The target in this section is 7,8-dihydroneopterin aldolase from *Marinicella*, and the binder is a small protein of 79 residues.

Target sequence: MDKILIRQLKVDAIIGIHEWEKQNKQALILDLDLSFDCKPAAKSDDINDTLDYFKVCQQLTDFISASRFELIETLAEKSAQMILDYYPCKKVKLSLFKPEAINNTDAVGVRITRSQ

Starting sequence of the binder: GLSAEENVRLALRKAVRRQHEEKLSEEEFIEDLVARARELIRKGLVTEEELIEVFRIFFTDGIFSEEKVREILRRALSQ

Modelled complex:
């Protein structure tokens, strides 16, 4: 099945179990693969026939930036659930990274796959 | 079986898919979602209190505005 790709969506958010994490926003990075049949939109060239990735990015940004979860697993789960609830995709593969959480790594994160 | 929350989320997902496939207007989408919510209550899969609670989650999570949630609940819980 075709996929719509969102790469390197950056959102500042409160995330983590430590008090210093609860006081300051951290940059989070998301990669998403949204399973969706792109053929109808390719034939019509009509925005109403596609999955609107502009709206997905805006809604995720608003949700994540306002969130205060402790675990990245919870934030990832809620983000995937939101996409499946409100957008007509069959499956979402979502990677969520905390690039500055551990000094001797490039990033730590979680990757999940959820479907209808 | 499915929890009340799972049943309501499935109803929402079906309404969203139908809106996309049939190109329903926003009002037609709301009518469809209201009908699905009423059916869940009629079948005893979701109580009225549970429906309210799940739609408050949808508002908190940013899926619907407060005004939209109130409209959907008013219509779904009326006869």
């Amino acid at each position: 099945m075709d996929k719509i790709l969102i790469r390197q969506l950056k959102v500042d958010a409160i995330i983590g179990i430590h008090e210093w994490e609860k006081q300051n926003k951290q940059a989070l990075i998301l990669d998403l693969d949204l399973s969706f049949d792109c053929k109808p939109a390719a034939k019509s060239d009509d925005i109403n026939d596609t999955l609107d990735y502009f709206k997905v990015c805006q809604q995720l940004t608003d949700f994540i930036s306002a969130s205060r979860f402790e675990l990245i697993e919870t934030l990832a789960e809620k983000s995937a659930q939101m996409i499946l609830d409100y957008y007509p995709c069959k499956k979402v593969k979502l990677s969520l990274f905390k690039p500055e959480a551990i000094n001797n790594t490039d990033a730590v994160g979680v990757r999940i796959t959820r479907s209808q | 079986g499915l929890s009340a929350e799972e049943n309501v989320r499935l109803a929402l997902r079906k309404a969203v898919r139908r809106q996309h496939e049939e190109k329903l207007s926003e009002e037609e989408f709301i009518e469809d979602l209201v009908a699905r919510a009423r059916e869940l209550i009629r079948k005893g899969l979701v109580t009225e209190e549970e429906l309210i609670e799940v739609f408050r989650i949808f508002f908190t999570d940013g899926i619907f505005s407060e005004e939209k949630v109130r409209e959907i609940l008013r219509r779904a819980l009326s006869q």

All structures and all effects on binding described here were computed from models; none was measured in an experiment.

The first design combined two swaps in helix 3 of the binder, glutamate 53 to arginine and aspartate 61 to glutamate. Relative to the parent sequence, here the starting one, predicted binding deteriorated, and the parent was kept. Glu53 had made no lasting contact with the target, whereas Asp61 had packed against the target's Phe63. In the new model neither Arg53 nor Glu61 settled into a dependable position. The contact with Phe63 was therefore no longer assured, which may have contributed, but the two swaps were made together and their effects cannot be separated.

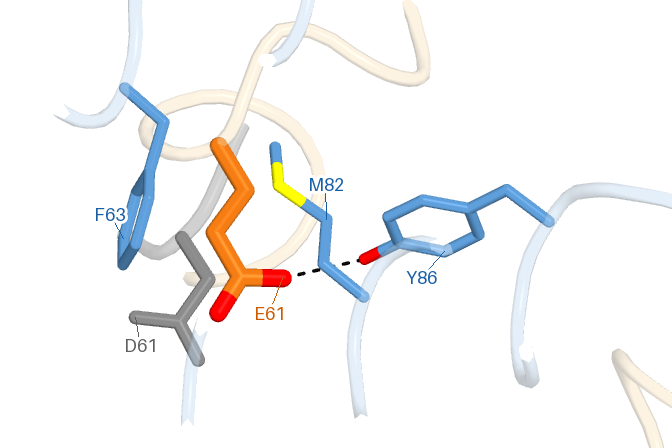
Close-up of the aspartate 61 to glutamate swap, with the old side chain in gray, the new one in orange and the target's Phe63, Met82 and Tyr86 in blue. Dashes in these pictures mark polar contacts in a single prediction; the text follows the consensus of the predictions, so the two can differ.

The next design carried a single swap in the same helix, phenylalanine 59 to lysine. Its predicted effect on binding was null, and the parent sequence stayed as it was. Phe59 had no stable contact with the target, and neither did Lys59. Exchanging a large aromatic side chain for a charged one probably mattered little because this position did not take part in the modelled interface.

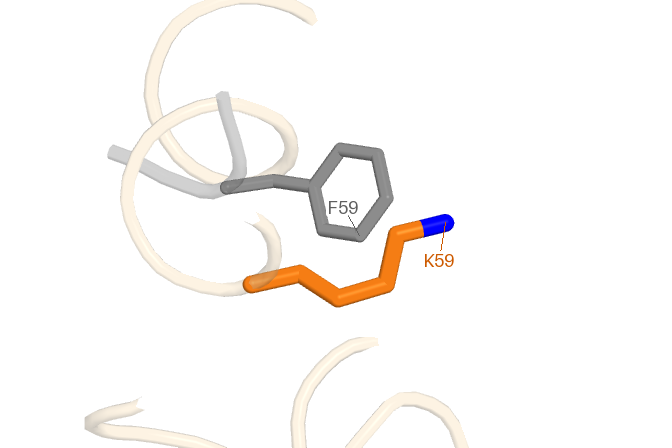
Close-up of the phenylalanine 59 to lysine swap, where no target residue is close enough to be drawn.

Phenylalanine 59 to lysine was then paired with aspartate 61 to glutamate. This design probably bound the target much worse, according to the prediction, and it was not carried forward. Asp61 had again started from its packing against the target's Phe63, and the model gave no reliable placement for Glu61 or for Lys59. Since the lysine alone had been predicted neutral, the glutamate or its combination with the lysine is the likelier source of the loss, though the contacts do not show how it arose.

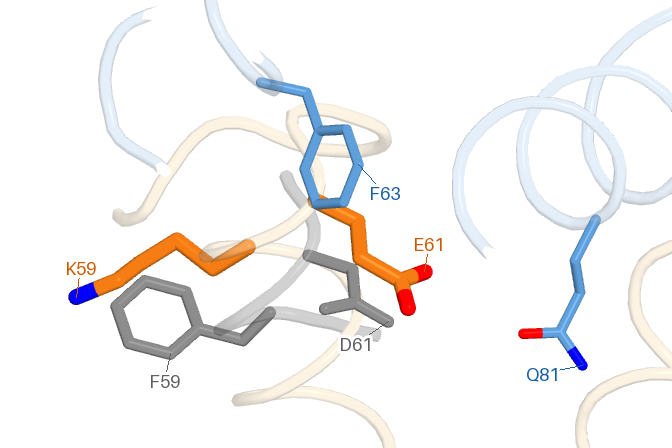
Close-up of the aspartate 61 to glutamate and phenylalanine 59 to lysine swaps, with the target's Phe63 and Gln81.

In helix 1 of the binder, valine 16 was exchanged for isoleucine. Predicted binding deteriorated greatly relative to the parent sequence, which was retained. Val16 had packed against three neighboring target residues, Tyr86, Tyr87 and Pro88. Isoleucine is equally nonpolar but larger by one carbon, and its position in the model was uncertain. The extra bulk may have been difficult to accommodate at this point of close contact.

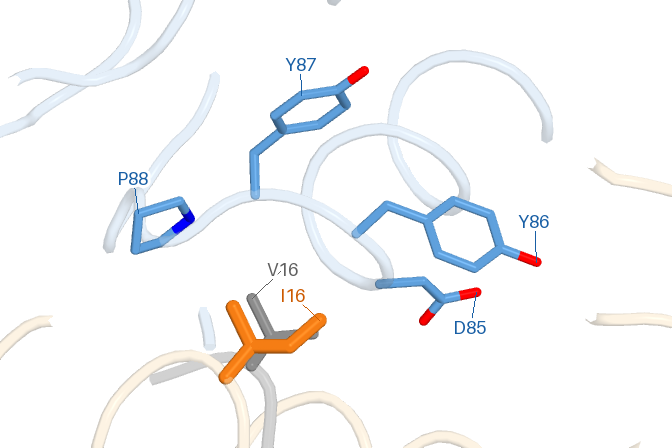
Close-up of the valine 16 to isoleucine swap, with the target's Asp85, Tyr86, Tyr87 and Pro88.

Two swaps followed together, glutamine 19 to lysine in helix 1 and isoleucine 63 to glycine in the loop after helix 3. The predicted effect on binding was strongly favorable, and this design became the parent sequence. Residue 19 had no steady contact with the target before or after the change. Ile63 had packed against the target's Tyr86, while Gly63 only grazed Tyr86 and Gln59. Elsewhere, the binder's Leu12 now packed against Tyr86, and Asp61 formed a hydrogen bond to Tyr86 despite lying near the like-charged Asp85. The smaller glycine may have left room for these contacts, but the gain belongs to the pair, as neither swap was modelled alone.

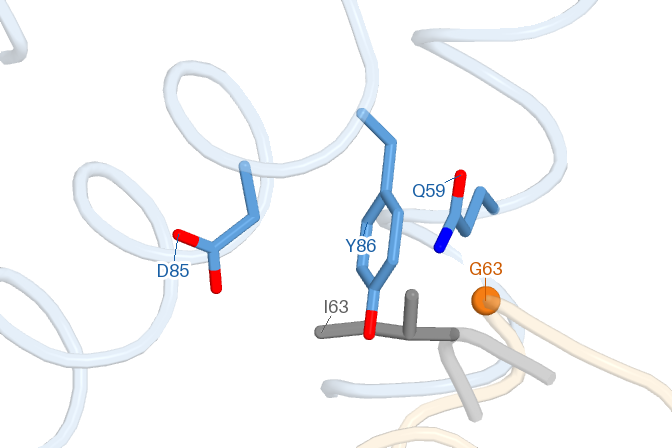
Close-up of the isoleucine 63 to glycine swap, with the target's Gln59, Asp85 and Tyr86.

Working from this new parent, the next design changed arginine 13 to valine and glycine 63 to valine. It probably bound the target far worse, as modelled, and was set aside. Arg13, in helix 1, had formed a salt bridge with the target's Asp85 and packed against Leu84, Asp85 and Gln116. Valine carries no charge and cannot replace that salt bridge, a plausible reason for part of the loss. Neither new side chain was placed with confidence, and the share due to Val63 remains unknown.

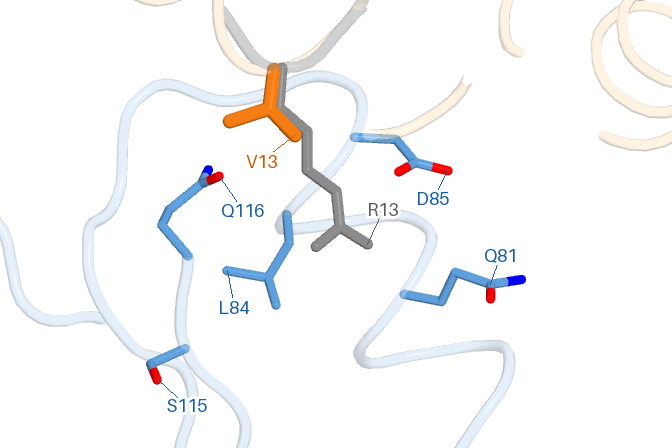
Close-up of the arginine 13 to valine swap, laid onto the earlier design's pose, with the target's Gln81, Leu84, Asp85, Ser115 and Gln116.

Lysine 23, in the loop that follows helix 1, was changed to arginine. Relative to the parent sequence, predicted binding deteriorated markedly, and the parent remained in place. Lys23 had formed a salt bridge with the target's Asp49, and Arg23 formed one as well. The positive charge and its partner were thus both preserved, and the listed contacts do not explain the size of the loss.

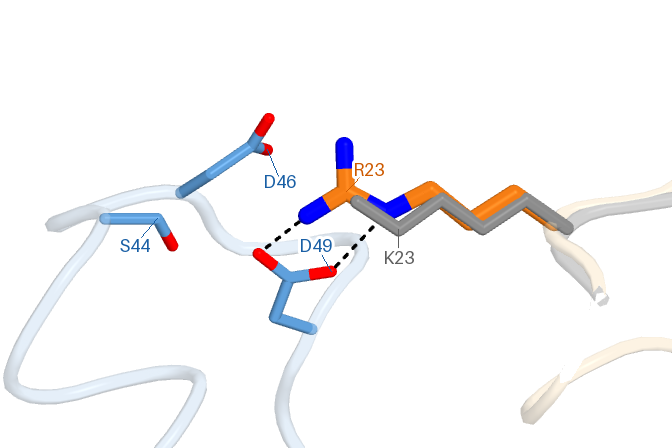
Close-up of the lysine 23 to arginine swap, with the target's Ser44, Asp46 and Asp49.

The following design replaced aspartate 61 with tyrosine. Its predicted effect on binding was strongly unfavorable, so the aspartate stayed. In the parent, Asp61 packed against the target's Phe63 and Tyr86 and formed a hydrogen bond to Tyr86, although its charge lay close to that of Asp85. Tyr61 had no well-defined place in the model. Tyrosine removes the repulsive charge but also brings a far bulkier side chain, which may not have fitted where the small aspartate had been.

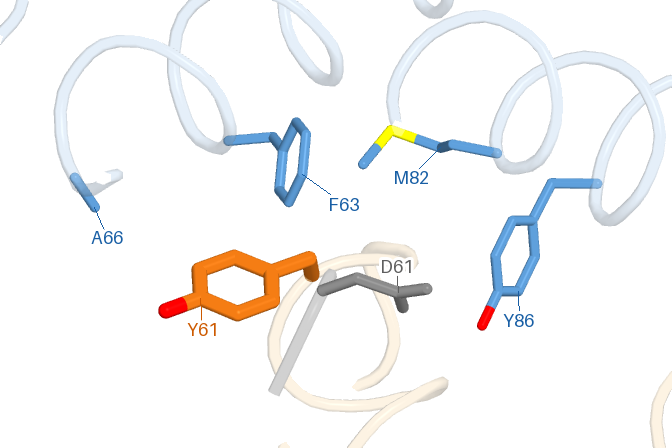
Close-up of the aspartate 61 to tyrosine swap, with the target's Phe63, Ala66, Met82 and Tyr86.

Arginine 13 to glutamine was combined with glycine 62 to tyrosine. The design probably bound the target much worse, by the model's estimate, and the parent sequence was unchanged. Arg13 had held its salt bridge with the target's Asp85 and its packing against Leu84, Asp85 and Gln116, while Gly62, in the loop, had made only slight contact with Gln59. Neither replacement took up a trustworthy position. Glutamine is polar but uncharged, so the salt bridge could not persist; the large tyrosine may also have disturbed the loop, and the two effects cannot be divided.

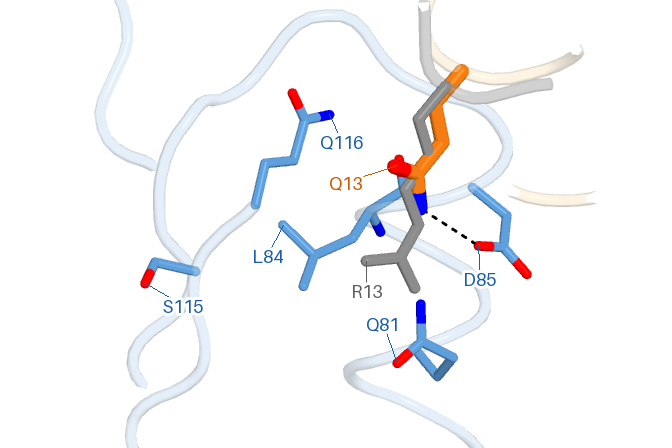
Close-up of the arginine 13 to glutamine swap, with the target's Gln81, Leu84, Asp85, Ser115 and Gln116.

In the loop after helix 3, phenylalanine 64 was replaced by lysine. Predicted binding deteriorated greatly relative to the parent sequence, and Phe64 was retained. Phe64 had packed against the target's Tyr86, whereas the model left the location of Lys64 unresolved. A likely reason is that a flexible, charged side chain is a poor substitute for an aromatic ring resting against another aromatic residue.

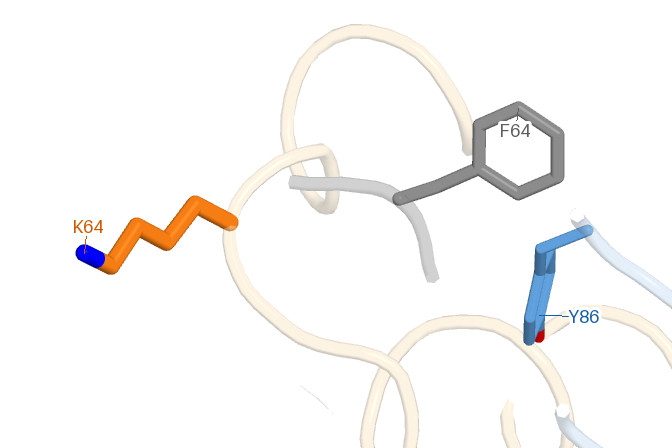
Close-up of the phenylalanine 64 to lysine swap, laid onto the earlier design's pose, with the target's Tyr86.

Arginine 13 to glutamate was tried alongside phenylalanine 58 to tryptophan. The predicted effect on binding was strongly unfavorable, and neither swap was kept. The change at residue 13 reversed the charge facing the target's Asp85, so that a salt bridge would give way to repulsion if the side chain stayed nearby. Phe58, in helix 3, had packed against Tyr86, and tryptophan is larger. No firm placement emerged for either new residue. The charge reversal offers a reasonable partial explanation, but the contribution of Trp58 was not isolated.

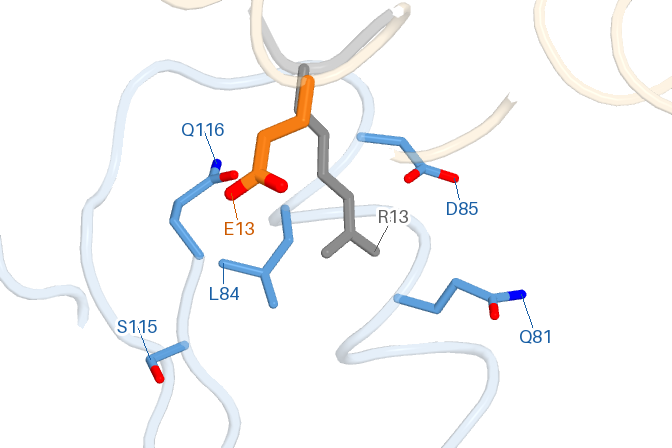
Close-up of the arginine 13 to glutamate swap, laid onto the earlier design's pose, with the target's Gln81, Leu84, Asp85, Ser115 and Gln116.

Phenylalanine 58 was next exchanged for leucine, with no other change. This design probably bound the target far worse, in the computed comparison, and the parent sequence was kept. The packing of Phe58 against the target's Tyr86 was replaced by a hydrogen bond from the backbone of Leu58 to the same residue. At the same time, the binder's Asp61 lost both its hydrogen bond to Tyr86 and its packing there. Leucine is nonpolar but lacks an aromatic ring, and the loss of that ring's packing may have weakened the contacts around Tyr86.

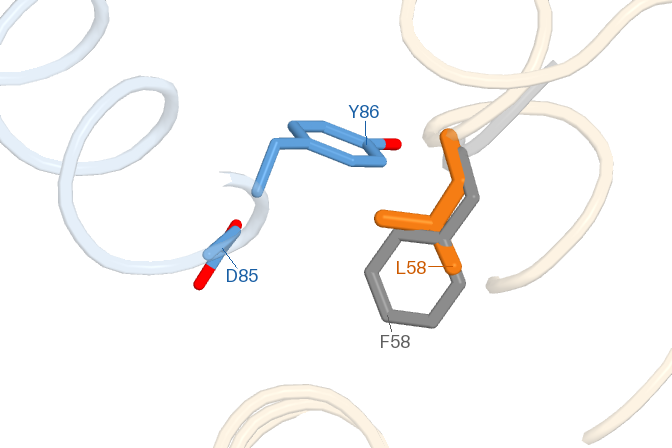
Close-up of the phenylalanine 58 to leucine swap, with the target's Asp85 and Tyr86.

Arginine 18 to alanine, in helix 1, was then joined with aspartate 61 to glutamate. Relative to the parent sequence, predicted binding improved, and this design became the new parent. Residue 18 had no steady contact with the target in either form. Glu61 kept the hydrogen bond to the target's Tyr86 and the packing against it, added packing against Met82 and a backbone hydrogen bond to Gln59, and gave up the contact with Phe63. It still lay near the like charge of Asp85. The binder's Val16 also gained packing against Pro88. Glutamate's extra length may have helped it reach these residues, but the improvement belongs to both swaps. The same glutamate had appeared in two designs with poorer predictions, both built on the starting sequence with Ile63, so its effect may depend on its surroundings.

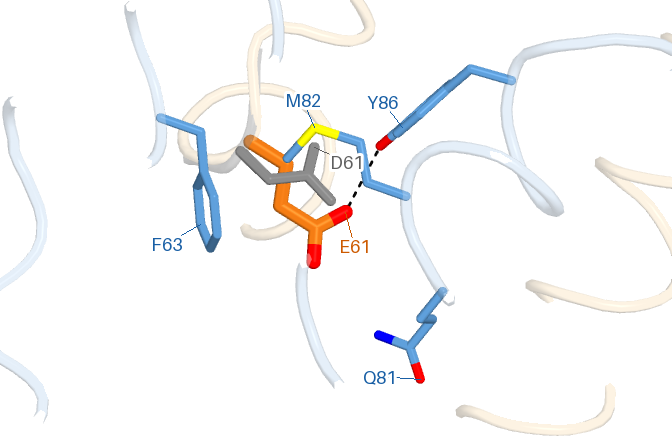
Close-up of the aspartate 61 to glutamate swap, with the target's Phe63, Gln81, Met82 and Tyr86.

Phenylalanine 58 to tyrosine was examined alone in this new parent. Its predicted effect on binding was strongly unfavorable, and Phe58 remained. The phenylalanine had packed against the target's Tyr86; the model was unsure where Tyr58 should lie. Tyrosine retains the aromatic ring, so aromaticity by itself was evidently not enough in the prediction. The added polar hydroxyl may have been unwelcome in this packed setting.

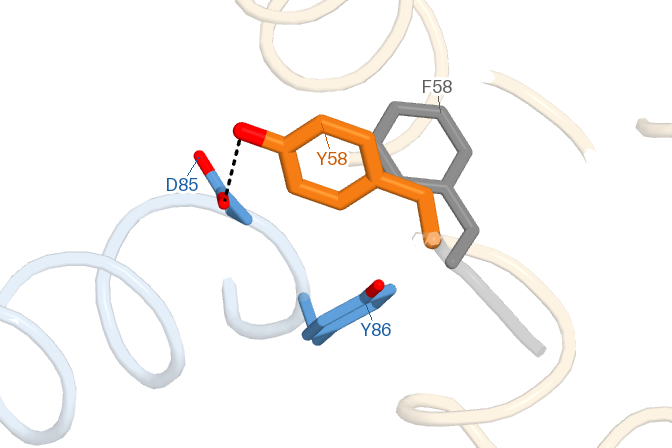
Close-up of the phenylalanine 58 to tyrosine swap, with the target's Asp85 and Tyr86.

The next design paired leucine 12 to asparagine in helix 1 with glutamate 61 to lysine in helix 3. It probably bound the target much worse, as predicted, and was not adopted. Leu12 had packed against the target's Asp85 and Tyr86; the side chain of Asn12 instead formed a hydrogen bond to the backbone of Asp85. Lys61 kept the backbone hydrogen bond to Gln59 but lost the glutamate's packing against Met82 and Tyr86 and its hydrogen bond to Tyr86. Among the other binder residues, Arg13 gained a hydrogen bond to Gln81, and Phe58 gained packing against Asp85 and a backbone hydrogen bond to Tyr86, while Arg9 no longer packed against Gln81, nor Phe64 against Tyr86. The new polar contacts apparently did not compensate for the lost packing, though the two swaps cannot be judged separately.

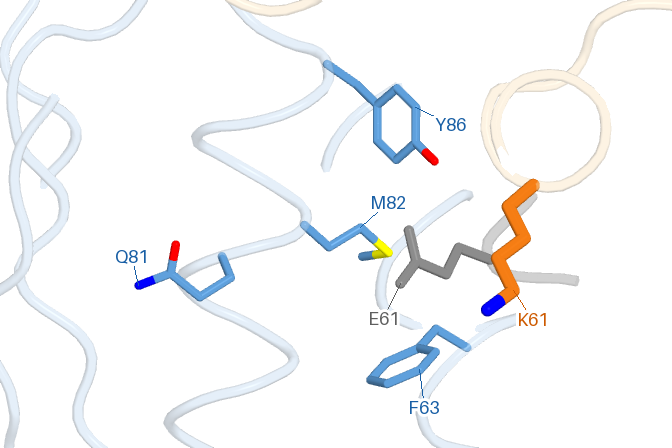
Close-up of the glutamate 61 to lysine swap, with the target's Phe63, Gln81, Met82 and Tyr86.

Phenylalanine 59 to lysine was returned to, now as a single swap in the current parent. Predicted binding improved, and Lys59 was carried forward. As before, neither side chain had a steady contact with the target. The same swap had been neutral in the starting sequence, and the contacts do not explain why it was favorable here.

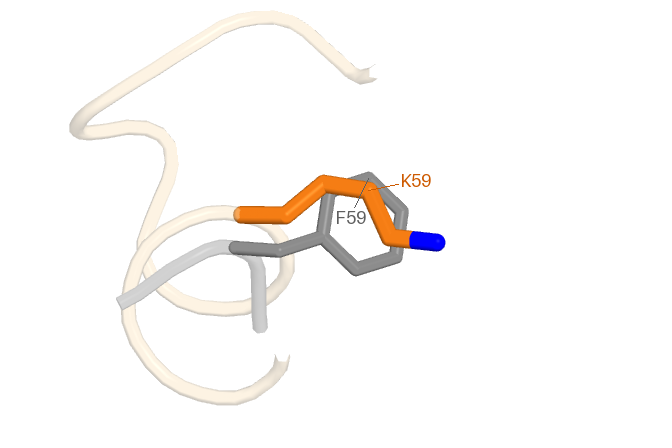
Close-up of the phenylalanine 59 to lysine swap, where no target residue is close enough to be drawn.

Arginine 9 to isoleucine, in helix 1, was combined with lysine 23 to arginine. The predicted effect on binding was strongly unfavorable, and the parent sequence stood. Arg9 had formed a salt bridge with the target's Asp85 and packed against Gln81 and Asp85, while Lys23 had paired with Asp49. Neither substitute had a clear position in the model. Isoleucine cannot form a salt bridge, which may have contributed, but arginine 23 had already been predicted much worse by itself, so the cost of changing Arg9 remains uncertain.

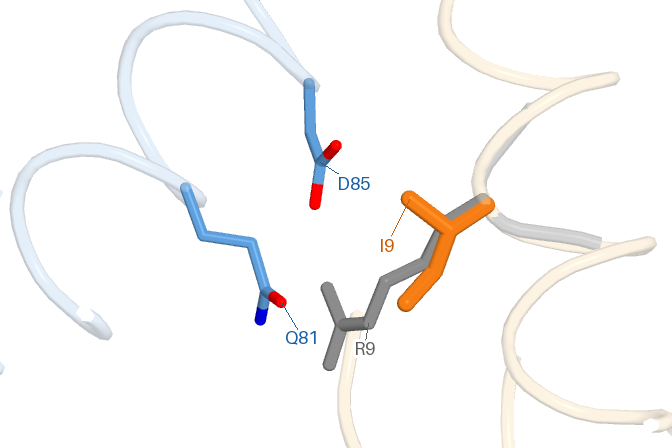
Close-up of the arginine 9 to isoleucine swap, laid onto the earlier design's pose, with the target's Gln81 and Asp85.

Valine 16 was then changed to alanine. This design probably bound the target far worse, on the computed evidence, and the valine was kept. Val16 had packed against the target's Tyr86, Tyr87 and Pro88, whereas the smaller Ala16 made only marginal contact with Asp85 and Tyr86. The binder's Arg17 gained a hydrogen bond to Gln116, which evidently did not offset the loss in the prediction. Alanine probably offered too little nonpolar surface to fill the space valine had occupied.

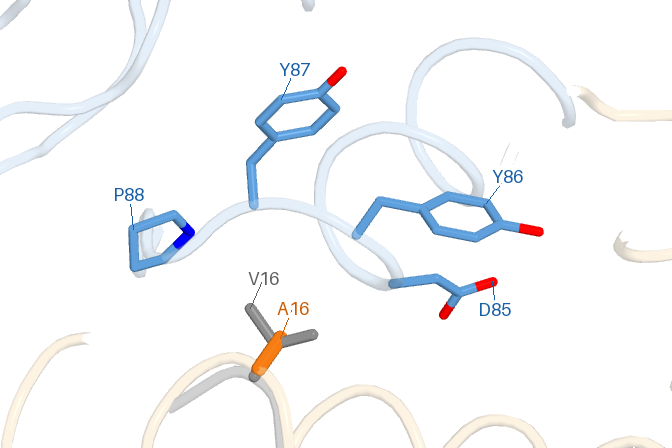
Close-up of the valine 16 to alanine swap, with the target's Asp85, Tyr86, Tyr87 and Pro88.

The best design overall was therefore the parent sequence that had gained Lys59. It differed from the starting sequence by Ala18, Lys19, Lys59, Glu61 and Gly63, and its predicted binding was far better than at the start.

Sequence of the best design: GLSAEENVRLALRKAVRAKHEEKLSEEEFIEDLVARARELIRKGLVTEEELIEVFRIFKTEGGFSEEKVREILRRALSQ

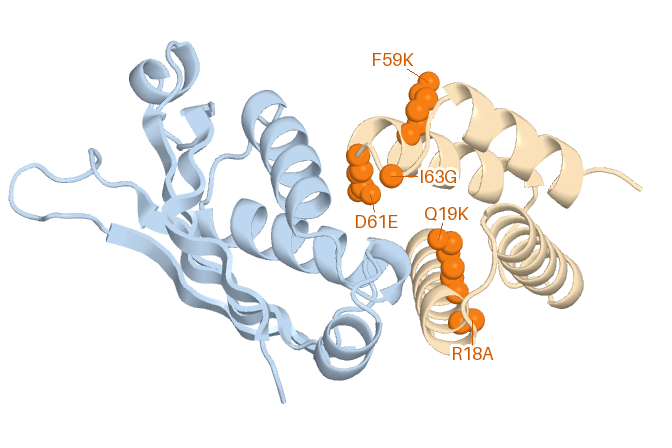
The whole final complex, with the target in pale blue, the binder in pale orange and the side chains that differ from the start as orange spheres.

Taken together, the predictions favor a binder that packs nonpolar side chains around the target's Tyr86 and places positive charges opposite its acidic residues. Position 16 called for valine: isoleucine and alanine, each tested alone, were both predicted much worse, which suggests a narrow tolerance for size. Position 58 favored phenylalanine over leucine or tyrosine, and position 64 favored phenylalanine over lysine. Leu12 also appeared well suited to its place beside Asp85 and Tyr86, although its replacement was tested only together with another swap.

Arginine at positions 9 and 13 suited the negative charge of the target's Asp85. Every design that replaced either arginine was predicted much worse, but each carried a second change, so the preference is well supported by charge without being isolated. At position 23, lysine opposite Asp49 was clearly preferred over arginine, for reasons the contacts do not reveal.

Position 61 favored a short acidic side chain able to form a hydrogen bond to Tyr86. Glutamate belonged to the best design, but its benefit was seen only alongside Ala18 and Gly63; tyrosine was predicted much worse, as was lysine in combination with Asn12. Glycine at position 63 accompanied the largest predicted gain, again without being isolated from Lys19. Away from the interface, lysine at position 59 was neutral or favorable. The predictions thus advise against adding bulk or polarity where the binder packs closely, against removing the positive charges that face Asp85, and against assuming that a swap will have the same effect in every parent sequence.